# Side-chain requirements for a minibinder against YjaG

The target was YjaG, an uncharacterized protein from *Salmonella typhi*, of which the sequence used may be a single domain. The site spanned its N-terminus, several helices and adjoining loops, and combined methionines and tyrosines with acidic patches.

Target sequence: MLQNPIHLRLERLESWQHVTFMACLCERMYPNYAMFCKQTEFGDGQIYRRILDLIWETLTVKDAKVNFDSQLEKFEEAIPAADDYDLYGVYPAIDACVALSELMHSRLSGETLEHAIEVSKTSITTVAMLEMTQAGREMTDEELKTNPAVEQEWDIQWEIFRLLADCEERDIELIKGLRADLREAGESNIGINFQQ

Starting minibinder, 82 residues: MSIEELIEKFIERQDEEIKEFHRENPEVFRAFARKVRDSGLDLKEVDLSVFREFFEKYPGEEYGKRLFLVGRKLYYFVRRDL

Structure prediction before any mutation:
Amino acid sequence: MLQNPIHLRLERLESWQHVTFMACLCERMYPNYAMFCKQTEFGDGQIYRRILDLIWETLTVKDAKVNFDSQLEKFEEAIPAADDYDLYGVYPAIDACVALSELMHSRLSGETLEHAIEVSKTSITTVAMLEMTQAGREMTDEELKTNPAVEQEWDIQWEIFRLLADCEERDIELIKGLRADLREAGESNIGINFQQ
Amino acid sequence: MSIEELIEKFIERQDEEIKEFHRENPEVFRAFARKVRDSGLDLKEVDLSVFREFFEKYPGEEYGKRLFLVGRKLYYFVRRDL
């Protein structure tokens, strides 16, 4: 179920499209992290928001520069350890952190395709893990492929992909529109809404 | 760190229920370690598919539920440390 044709289609896109795709998925996962931080008083969640805002800036502002080595170092202490919490919400919070870390690493390495694939899989993992946890068992690949929540997450990733794929050059208005729409929707990949 | 070292650290941190699971089923974590080594993947490349393929193979309705919960804990223990 982590295999999807979208991963082959991402090969057709350029680096800015890969980064935008990952930023969109991180926006969708942010409420999972923010809710966890609020519920457990683990930090305040603002470091995630600030880093994501910096990433959006690098996509929309010419010559914007960010030291992603420094951001990754700061972010390391903002990732919760699963064993420290007896709360299911720690798992989608870790997934959100993994996704943002993958995105930041892509800016250092230039390997934006590989990282975009990993962020895509991470977002799907969050949905699949919740479905299996609610069922109290492992599910087969066939069960997960036809699961409505898993299908909806793939559909959303395909919608983002298609909007980006229609561009011949970096479209700053599209990027700003995607950011605004995802922040306004406010619902995460597992249905969490977070209002500050 | 090696996958074997990571699994040892994971088990040390778990409650008695998971430690008893390991004593009763010592081959489970050894087989998982072999799967990871044989895959050639770095630990940071181990994704949910690797865990699911392994944990789906162990039968038993009650046993399967316990195995899923242990596998979930291990998966996120590994992902956090990467």

All structures and effects on binding described here were computed by a structure prediction model, and none was measured at the bench. Each variant was made from, and compared with, the best design so far, termed the incumbent. Mutations always refer to the binder.

## Arg52→Gln and Arg72→Asn

Arg52, on binder helix 4, formed salt bridges with target Glu138 and Asp141. Arg72, on helix 5, lay against target Tyr88, Tyr91 and Met129 and hydrogen-bonded to Thr133. The predicted effect of replacing both was strongly negative. The binder could not be placed reliably, perhaps because the shorter, neutral amides could not maintain these contacts.

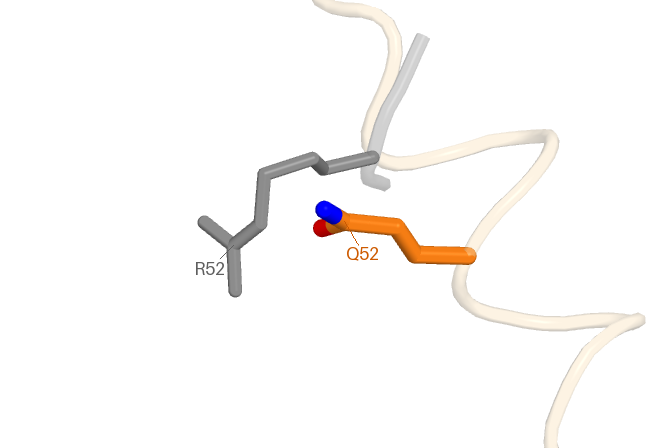
Arg52→Gln, with the old binder overlaid on the new pose; old side chains are gray, new ones orange and target residues blue, though none is near enough to appear here. Dashes in these pictures mark polar contacts in a single prediction; the text counts only contacts that most of the models share.

## Arg72→His and Tyr75→Gln

This variant altered Arg72 along with its helix neighbour Tyr75, which rested on target Thr125 and Met129. The calculation heavily disfavored the pair and gave no dependable pose. Lost packing around target Met129 was a plausible cause.

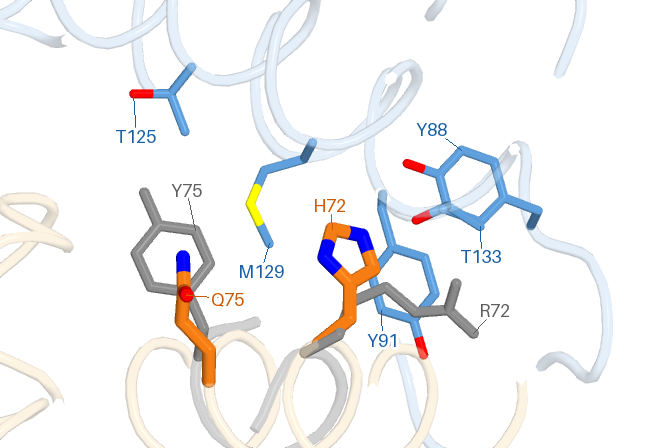
Arg72→His and Tyr75→Gln beside target Tyr88, Tyr91, Thr125, Met129 and Thr133.

## Lys44→Phe and Asp47→Phe

On helix 4, Lys44 had no lasting contact, while Asp47 touched target Leu2. With phenylalanine at both positions, the design was predicted to bind far more tightly and became the incumbent.

The pose shifted. Phe44 settled among target Met1, Leu2, Thr125, Ala128, Met129 and Met132, and Phe47 met Met129. This largely nonpolar surface probably suited aromatic rings better than charged groups, which are costly to remove from water, although the contribution of each mutation was not separated.

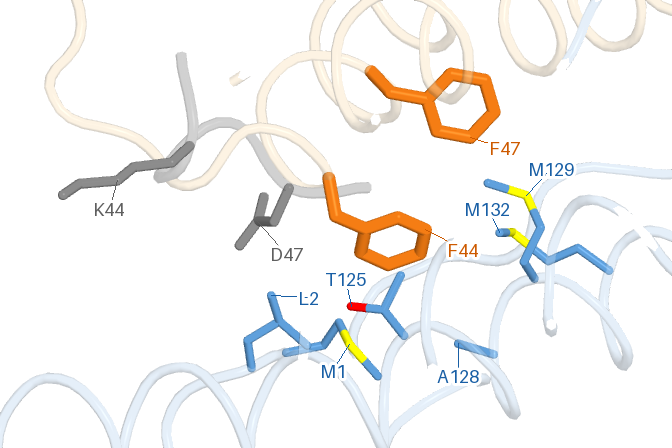
Lys44→Phe and Asp47→Phe near target Met1, Leu2, Met129 and Met132, with the old binder overlaid on the new pose.

## Phe44→Ile and Arg52→Tyr

Phe44 occupied that nonpolar patch, and Arg52 still paired with target Glu138 and Asp141. Mutating both made the modelled interaction much weaker. Ile44 reached only target Leu2 and Thr125, while Tyr52 touched Thr140 and made a backbone hydrogen bond with Glu138. Reduced packing and lost salt bridges may both have contributed.

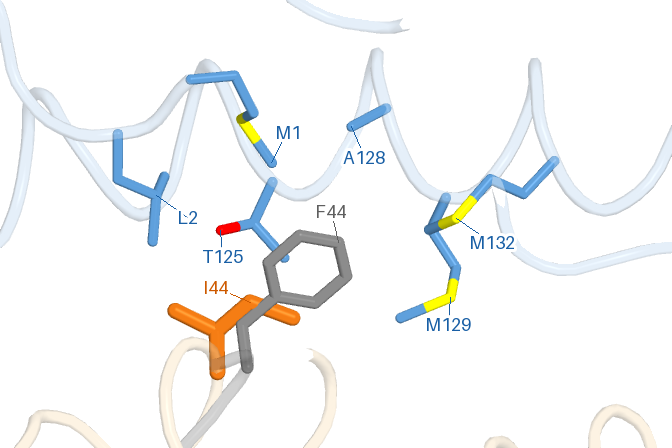
Phe44→Ile among target Met1, Leu2, Thr125, Ala128, Met129 and Met132.

## Leu48→His and Arg79→Ser

Leu48, on helix 4, lay against target Met132; Arg79, on helix 5, touched target Val98 and hydrogen-bonded to Thr122. The predicted effect was negative. His48 formed hydrogen bonds to target Glu138 and Asp141, but Ser79 only grazed Ile94. The new polar contacts apparently did not repay those given up.

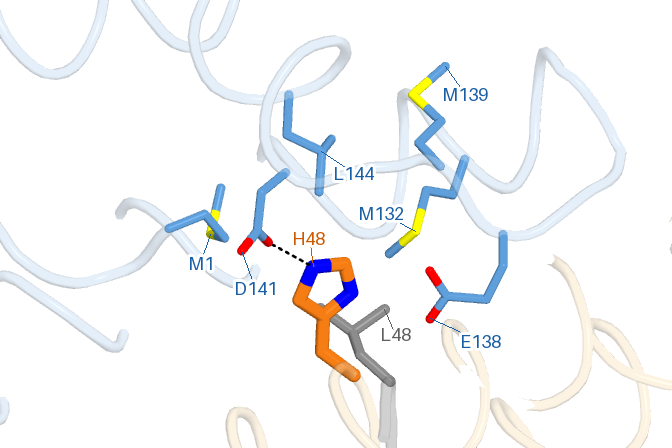
Leu48→His with target Met132, Glu138, Asp141 and neighbouring residues.

## Phe68→Leu and Arg72→Phe

Phe68, on helix 5, covered target Met132 and Thr133, the latter also being the hydrogen-bond partner of binder Arg72. This variant was predicted to bind far more weakly. Leu68 scarcely reached target Met132, and Phe72 retained Tyr91 and Met129 but lost Tyr88 and Thr133. Either mutation could have been responsible.

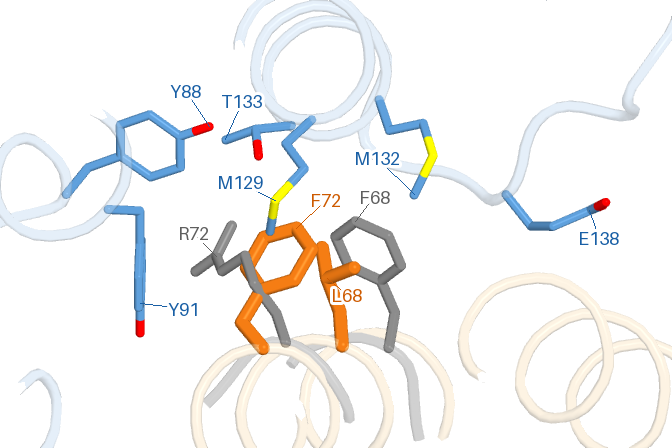
Phe68→Leu and Arg72→Phe facing target Tyr88, Tyr91, Met129, Met132 and Thr133.

## Phe68→Ala

Here the only change was removal of the ring covering target Met132 and Thr133. It was strongly disfavored by the calculation. Ala68 made just a marginal contact with target Glu138, suggesting that this position needed bulk to reach the target helix.

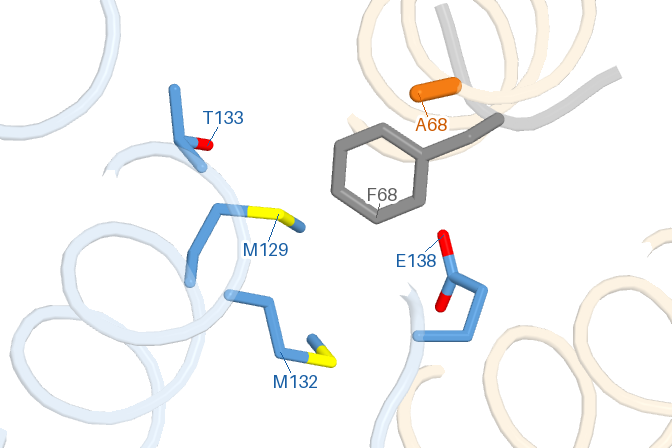
Phe68→Ala opposite target Met129, Met132, Thr133 and Glu138.

## Phe44→Val

Valine replaced the ring that spanned target Met1, Leu2 and the helix bearing Met129. The modelled interaction became far weaker. Like isoleucine, Val44 touched only target Leu2 and Thr125. This single mutation implied that hydrophobicity was insufficient without the size and shape of the ring.

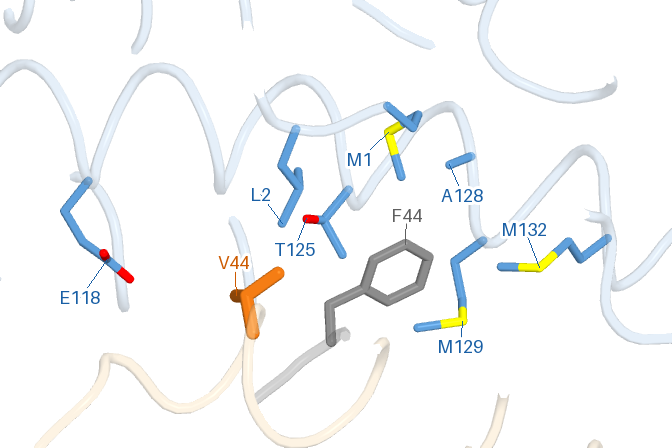
Phe44→Val with target Met1, Leu2, Thr125, Met129 and Met132.

## Tyr76→Lys

Tyr76, on helix 5, nestled against target Tyr91, Ile94, Asp95 and Met129 and hydrogen-bonded to Asp95. Lysine had a large negative predicted effect, and the binder's placement became uncertain. A charge complementary to the aspartate seemed a poor substitute for combined ring packing and hydrogen bonding.

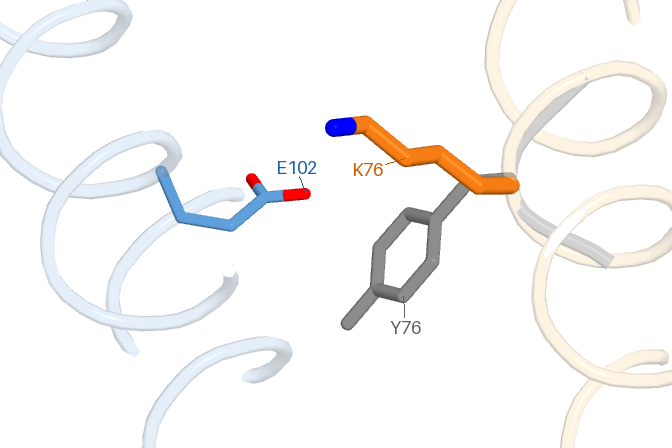
Tyr76→Lys near target Glu102, with the old binder overlaid on the new pose.

## Phe44→Thr and Arg72→Phe

Both original residues touched target Met129, from different binder helices. The calculation disfavored their replacement by a wide margin. Thr44 hydrogen-bonded to target Thr125 but lost the methionines, while Phe72 kept the arginine's packing partners without its bond to target Thr133. Given the valine result, loss of the ring at position 44 probably contributed.

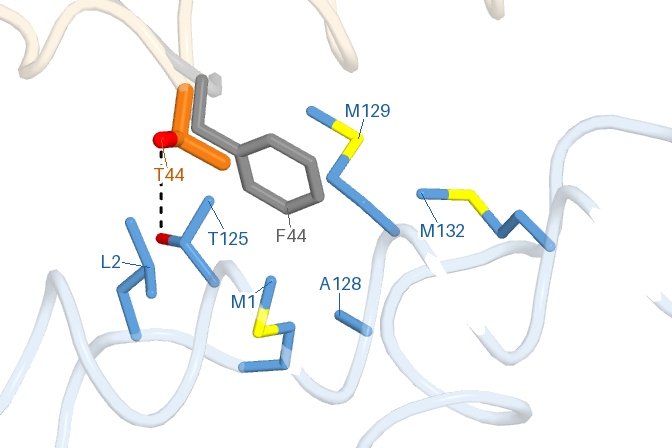
Phe44→Thr amid target Met1, Leu2, Thr125, Ala128, Met129 and Met132.

## Phe51→Leu and Arg52→Tyr

Phe51, on helix 4, leaned on target Glu138. Beside it, Arg52 made its salt bridges and a hydrogen bond to the backbone of target Met139. Predicted binding was essentially unchanged, and the incumbent stayed. Leu51 still touched target Glu138, whereas Tyr52 rested on Glu138 and Thr140 without the arginine's polar bonds. The mutations could have been individually neutral or mutually cancelling.

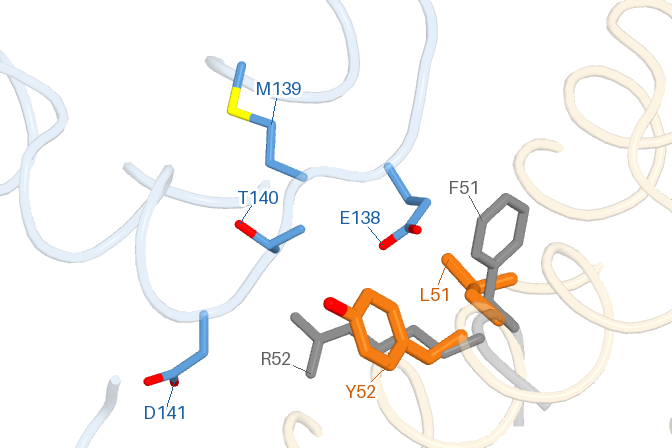
Phe51→Leu and Arg52→Tyr alongside target Glu138, Met139, Thr140 and Asp141.

## Phe51→Leu

The ring against target Glu138 was next replaced alone. The predicted effect was positive, and this variant became the incumbent. Leu51 kept the same partner and binder Phe68 gained contact with target Arg137, but the contacts did not clearly explain the improvement. By comparison, Arg52→Tyr had apparently cancelled this benefit in the preceding variant, consistent with a preference for positive charge beside the target's acids.

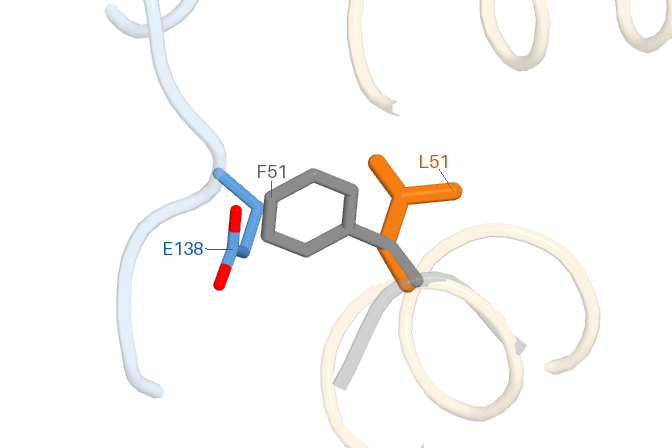
Phe51→Leu next to target Glu138.

## Glu45→Tyr and Phe47→Leu

Glu45, on helix 4, hydrogen-bonded to the backbone of target Met1 but sat near the like-charged Asp141; Phe47 touched target Met129. The modelled interaction weakened. Tyr45 bonded to target Met1, Leu2 and Asp141, yet Leu47 hardly reached Met129, and binder Arg52 lost its links to target Met139 and Asp141. These losses may have outweighed the relief of repulsion.

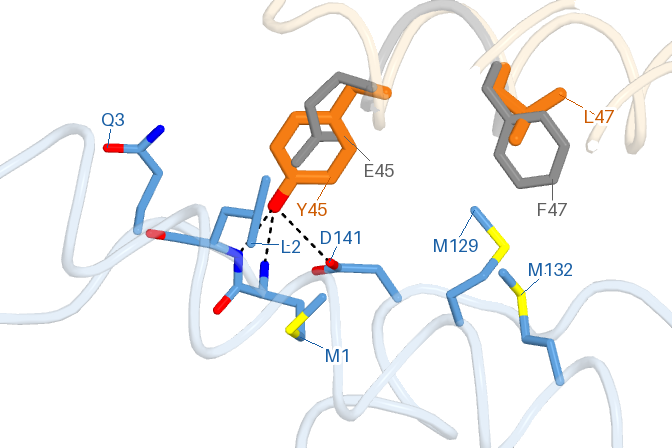
Glu45→Tyr and Phe47→Leu with target Met1, Leu2, Met129 and Asp141.

## Gln14→Arg

Gln14, in a binder loop, hydrogen-bonded to target Asp83. The calculation was indifferent to arginine, which was not retained. Arg14 formed a salt bridge with the same aspartate, perhaps exchanging one polar contact for another of similar worth.

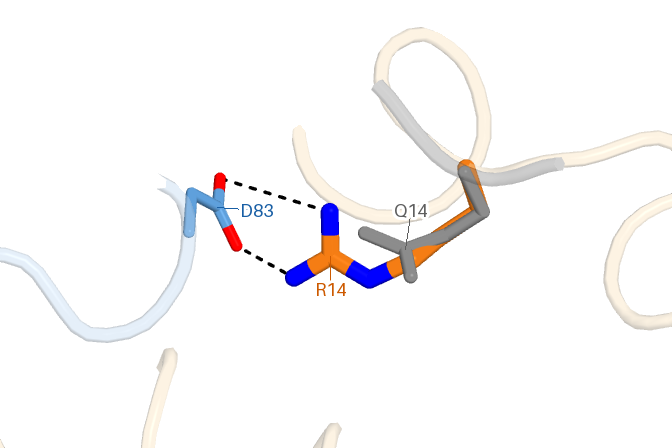
Gln14→Arg beside target Asp83.

## Tyr76→Val and Arg79→Glu

Both residues engaged target Asp95 in the incumbent, Tyr76 through packing and a hydrogen bond, and Arg79 through a salt bridge. The variant was predicted to bind much more weakly, and no trustworthy pose emerged. Removing the ring while introducing an acid near that aspartate offered a likely explanation.

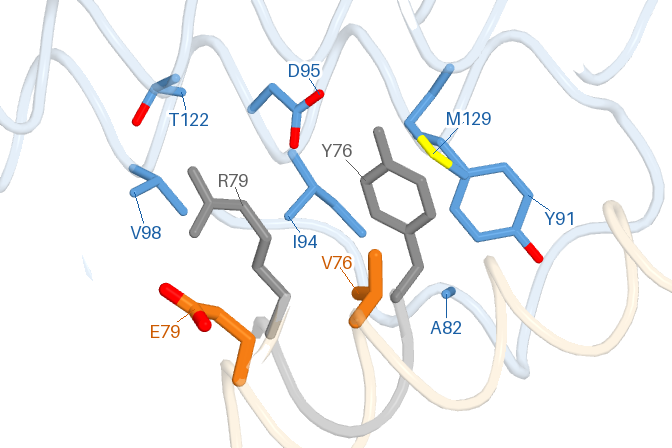
Tyr76→Val and Arg79→Glu with target Tyr91, Ile94, Asp95, Val98 and Thr122.

## Arg13→Gln

Arg13, on helix 1, formed salt bridges with target Asp83 and Asp84. The predicted effect of glutamine was neutral, leaving the incumbent in place. Gln13 merely brushed target Asp83, so those bridges seemed to contribute little, as is common where water competes for charged groups.

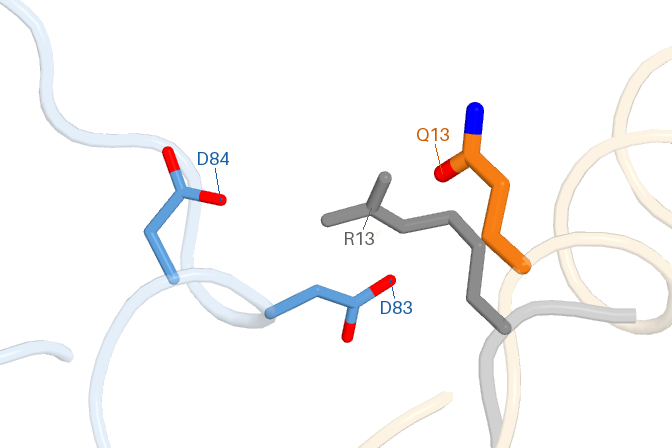
Arg13→Gln near target Asp83 and Asp84.

## Arg72→Met

Arg72 still lay along target Tyr88, Tyr91 and Met129 and bonded to Thr133. Methionine was slightly disfavored by the calculation. It preserved the packing but not the hydrogen bond, suggesting that much of the arginine's value lay in its long, flexible chain.

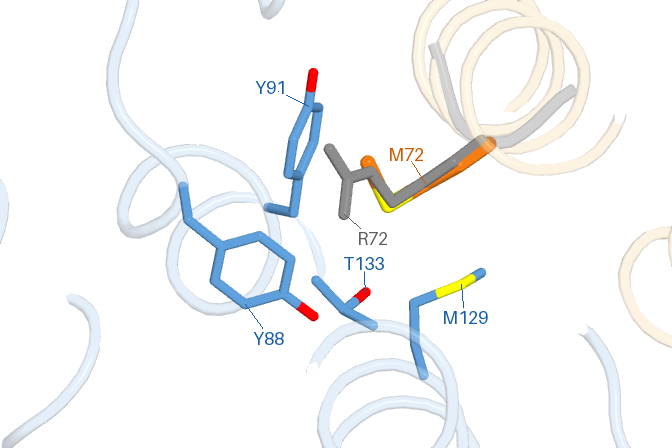
Arg72→Met against target Tyr88, Tyr91, Met129 and Thr133.

## Glu45→Trp and Tyr75→Asn

Glu45 bonded to the backbone of target Met1, and Tyr75 rested on target Met129. The modelled interaction grew far weaker, with no well-defined arrangement of the chains. Both variants lacking Tyr75 thus fared badly, hinting that its ring mattered, but each carried another mutation that could have been the cause.

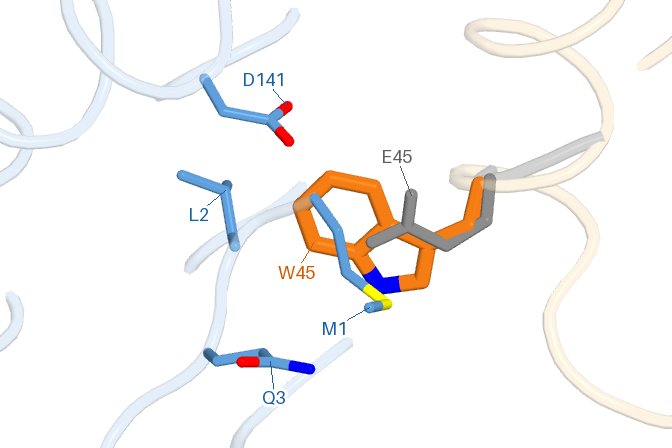
Glu45→Trp by target Met1, Leu2, Gln3 and Asp141.

## Phe55→Ser

Phe55, on helix 4, made only glancing contact with target Glu138. With serine, the design was predicted to bind slightly more tightly and became the incumbent. Ser55 hydrogen-bonded to that glutamate, whose carboxylate probably suited a small hydroxyl group better than a poorly engaged ring.

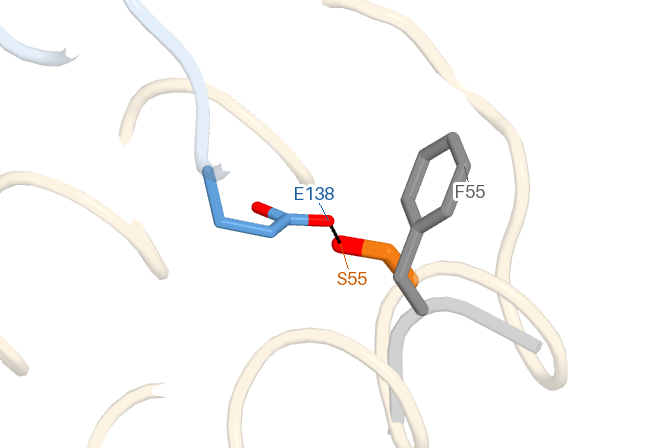
Phe55→Ser adjacent to target Glu138.

## The final design and the preferences of YjaG

The best design overall carried Lys44→Phe, Asp47→Phe, Phe51→Leu and Phe55→Ser. It was predicted to bind far more tightly than the starting design, through a confidently modelled interface.

Final sequence: MSIEELIEKFIERQDEEIKEFHRENPEVFRAFARKVRDSGLDLFEVFLSVLREFSEKYPGEEYGKRLFLVGRKLYYFVRRDL

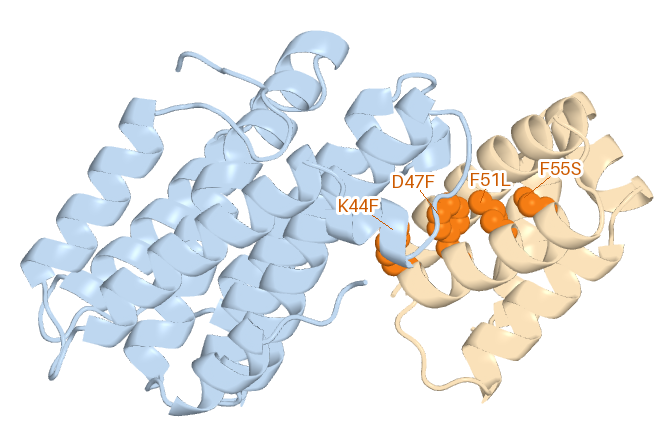
The final complex, with YjaG pale blue, the binder pale orange and side chains that differ from the start as orange spheres.

The predictions favored an interface carried by binder helices 4 and 5, with aromatic rings around target Met129 and Met132. Single mutations gave the clearest support to binder Phe44, Phe68 and Tyr76, the last also bonding to target Asp95. The case for keeping binder Phe47, Leu48, Tyr75 and Arg79 rested on paired mutations and was less certain. Position 72 appeared to need a long, flexible side chain, with arginine slightly ahead of methionine.

Opposite target Glu138 and Asp141, the calculation preferred arginine at binder position 52, leucine at 51 and, narrowly, serine at 55. Salt bridges from positions 13 and 14 made little predicted difference. Above all, the predictions argued against shrinking the central aromatic residues or exchanging their packing for isolated polar contacts.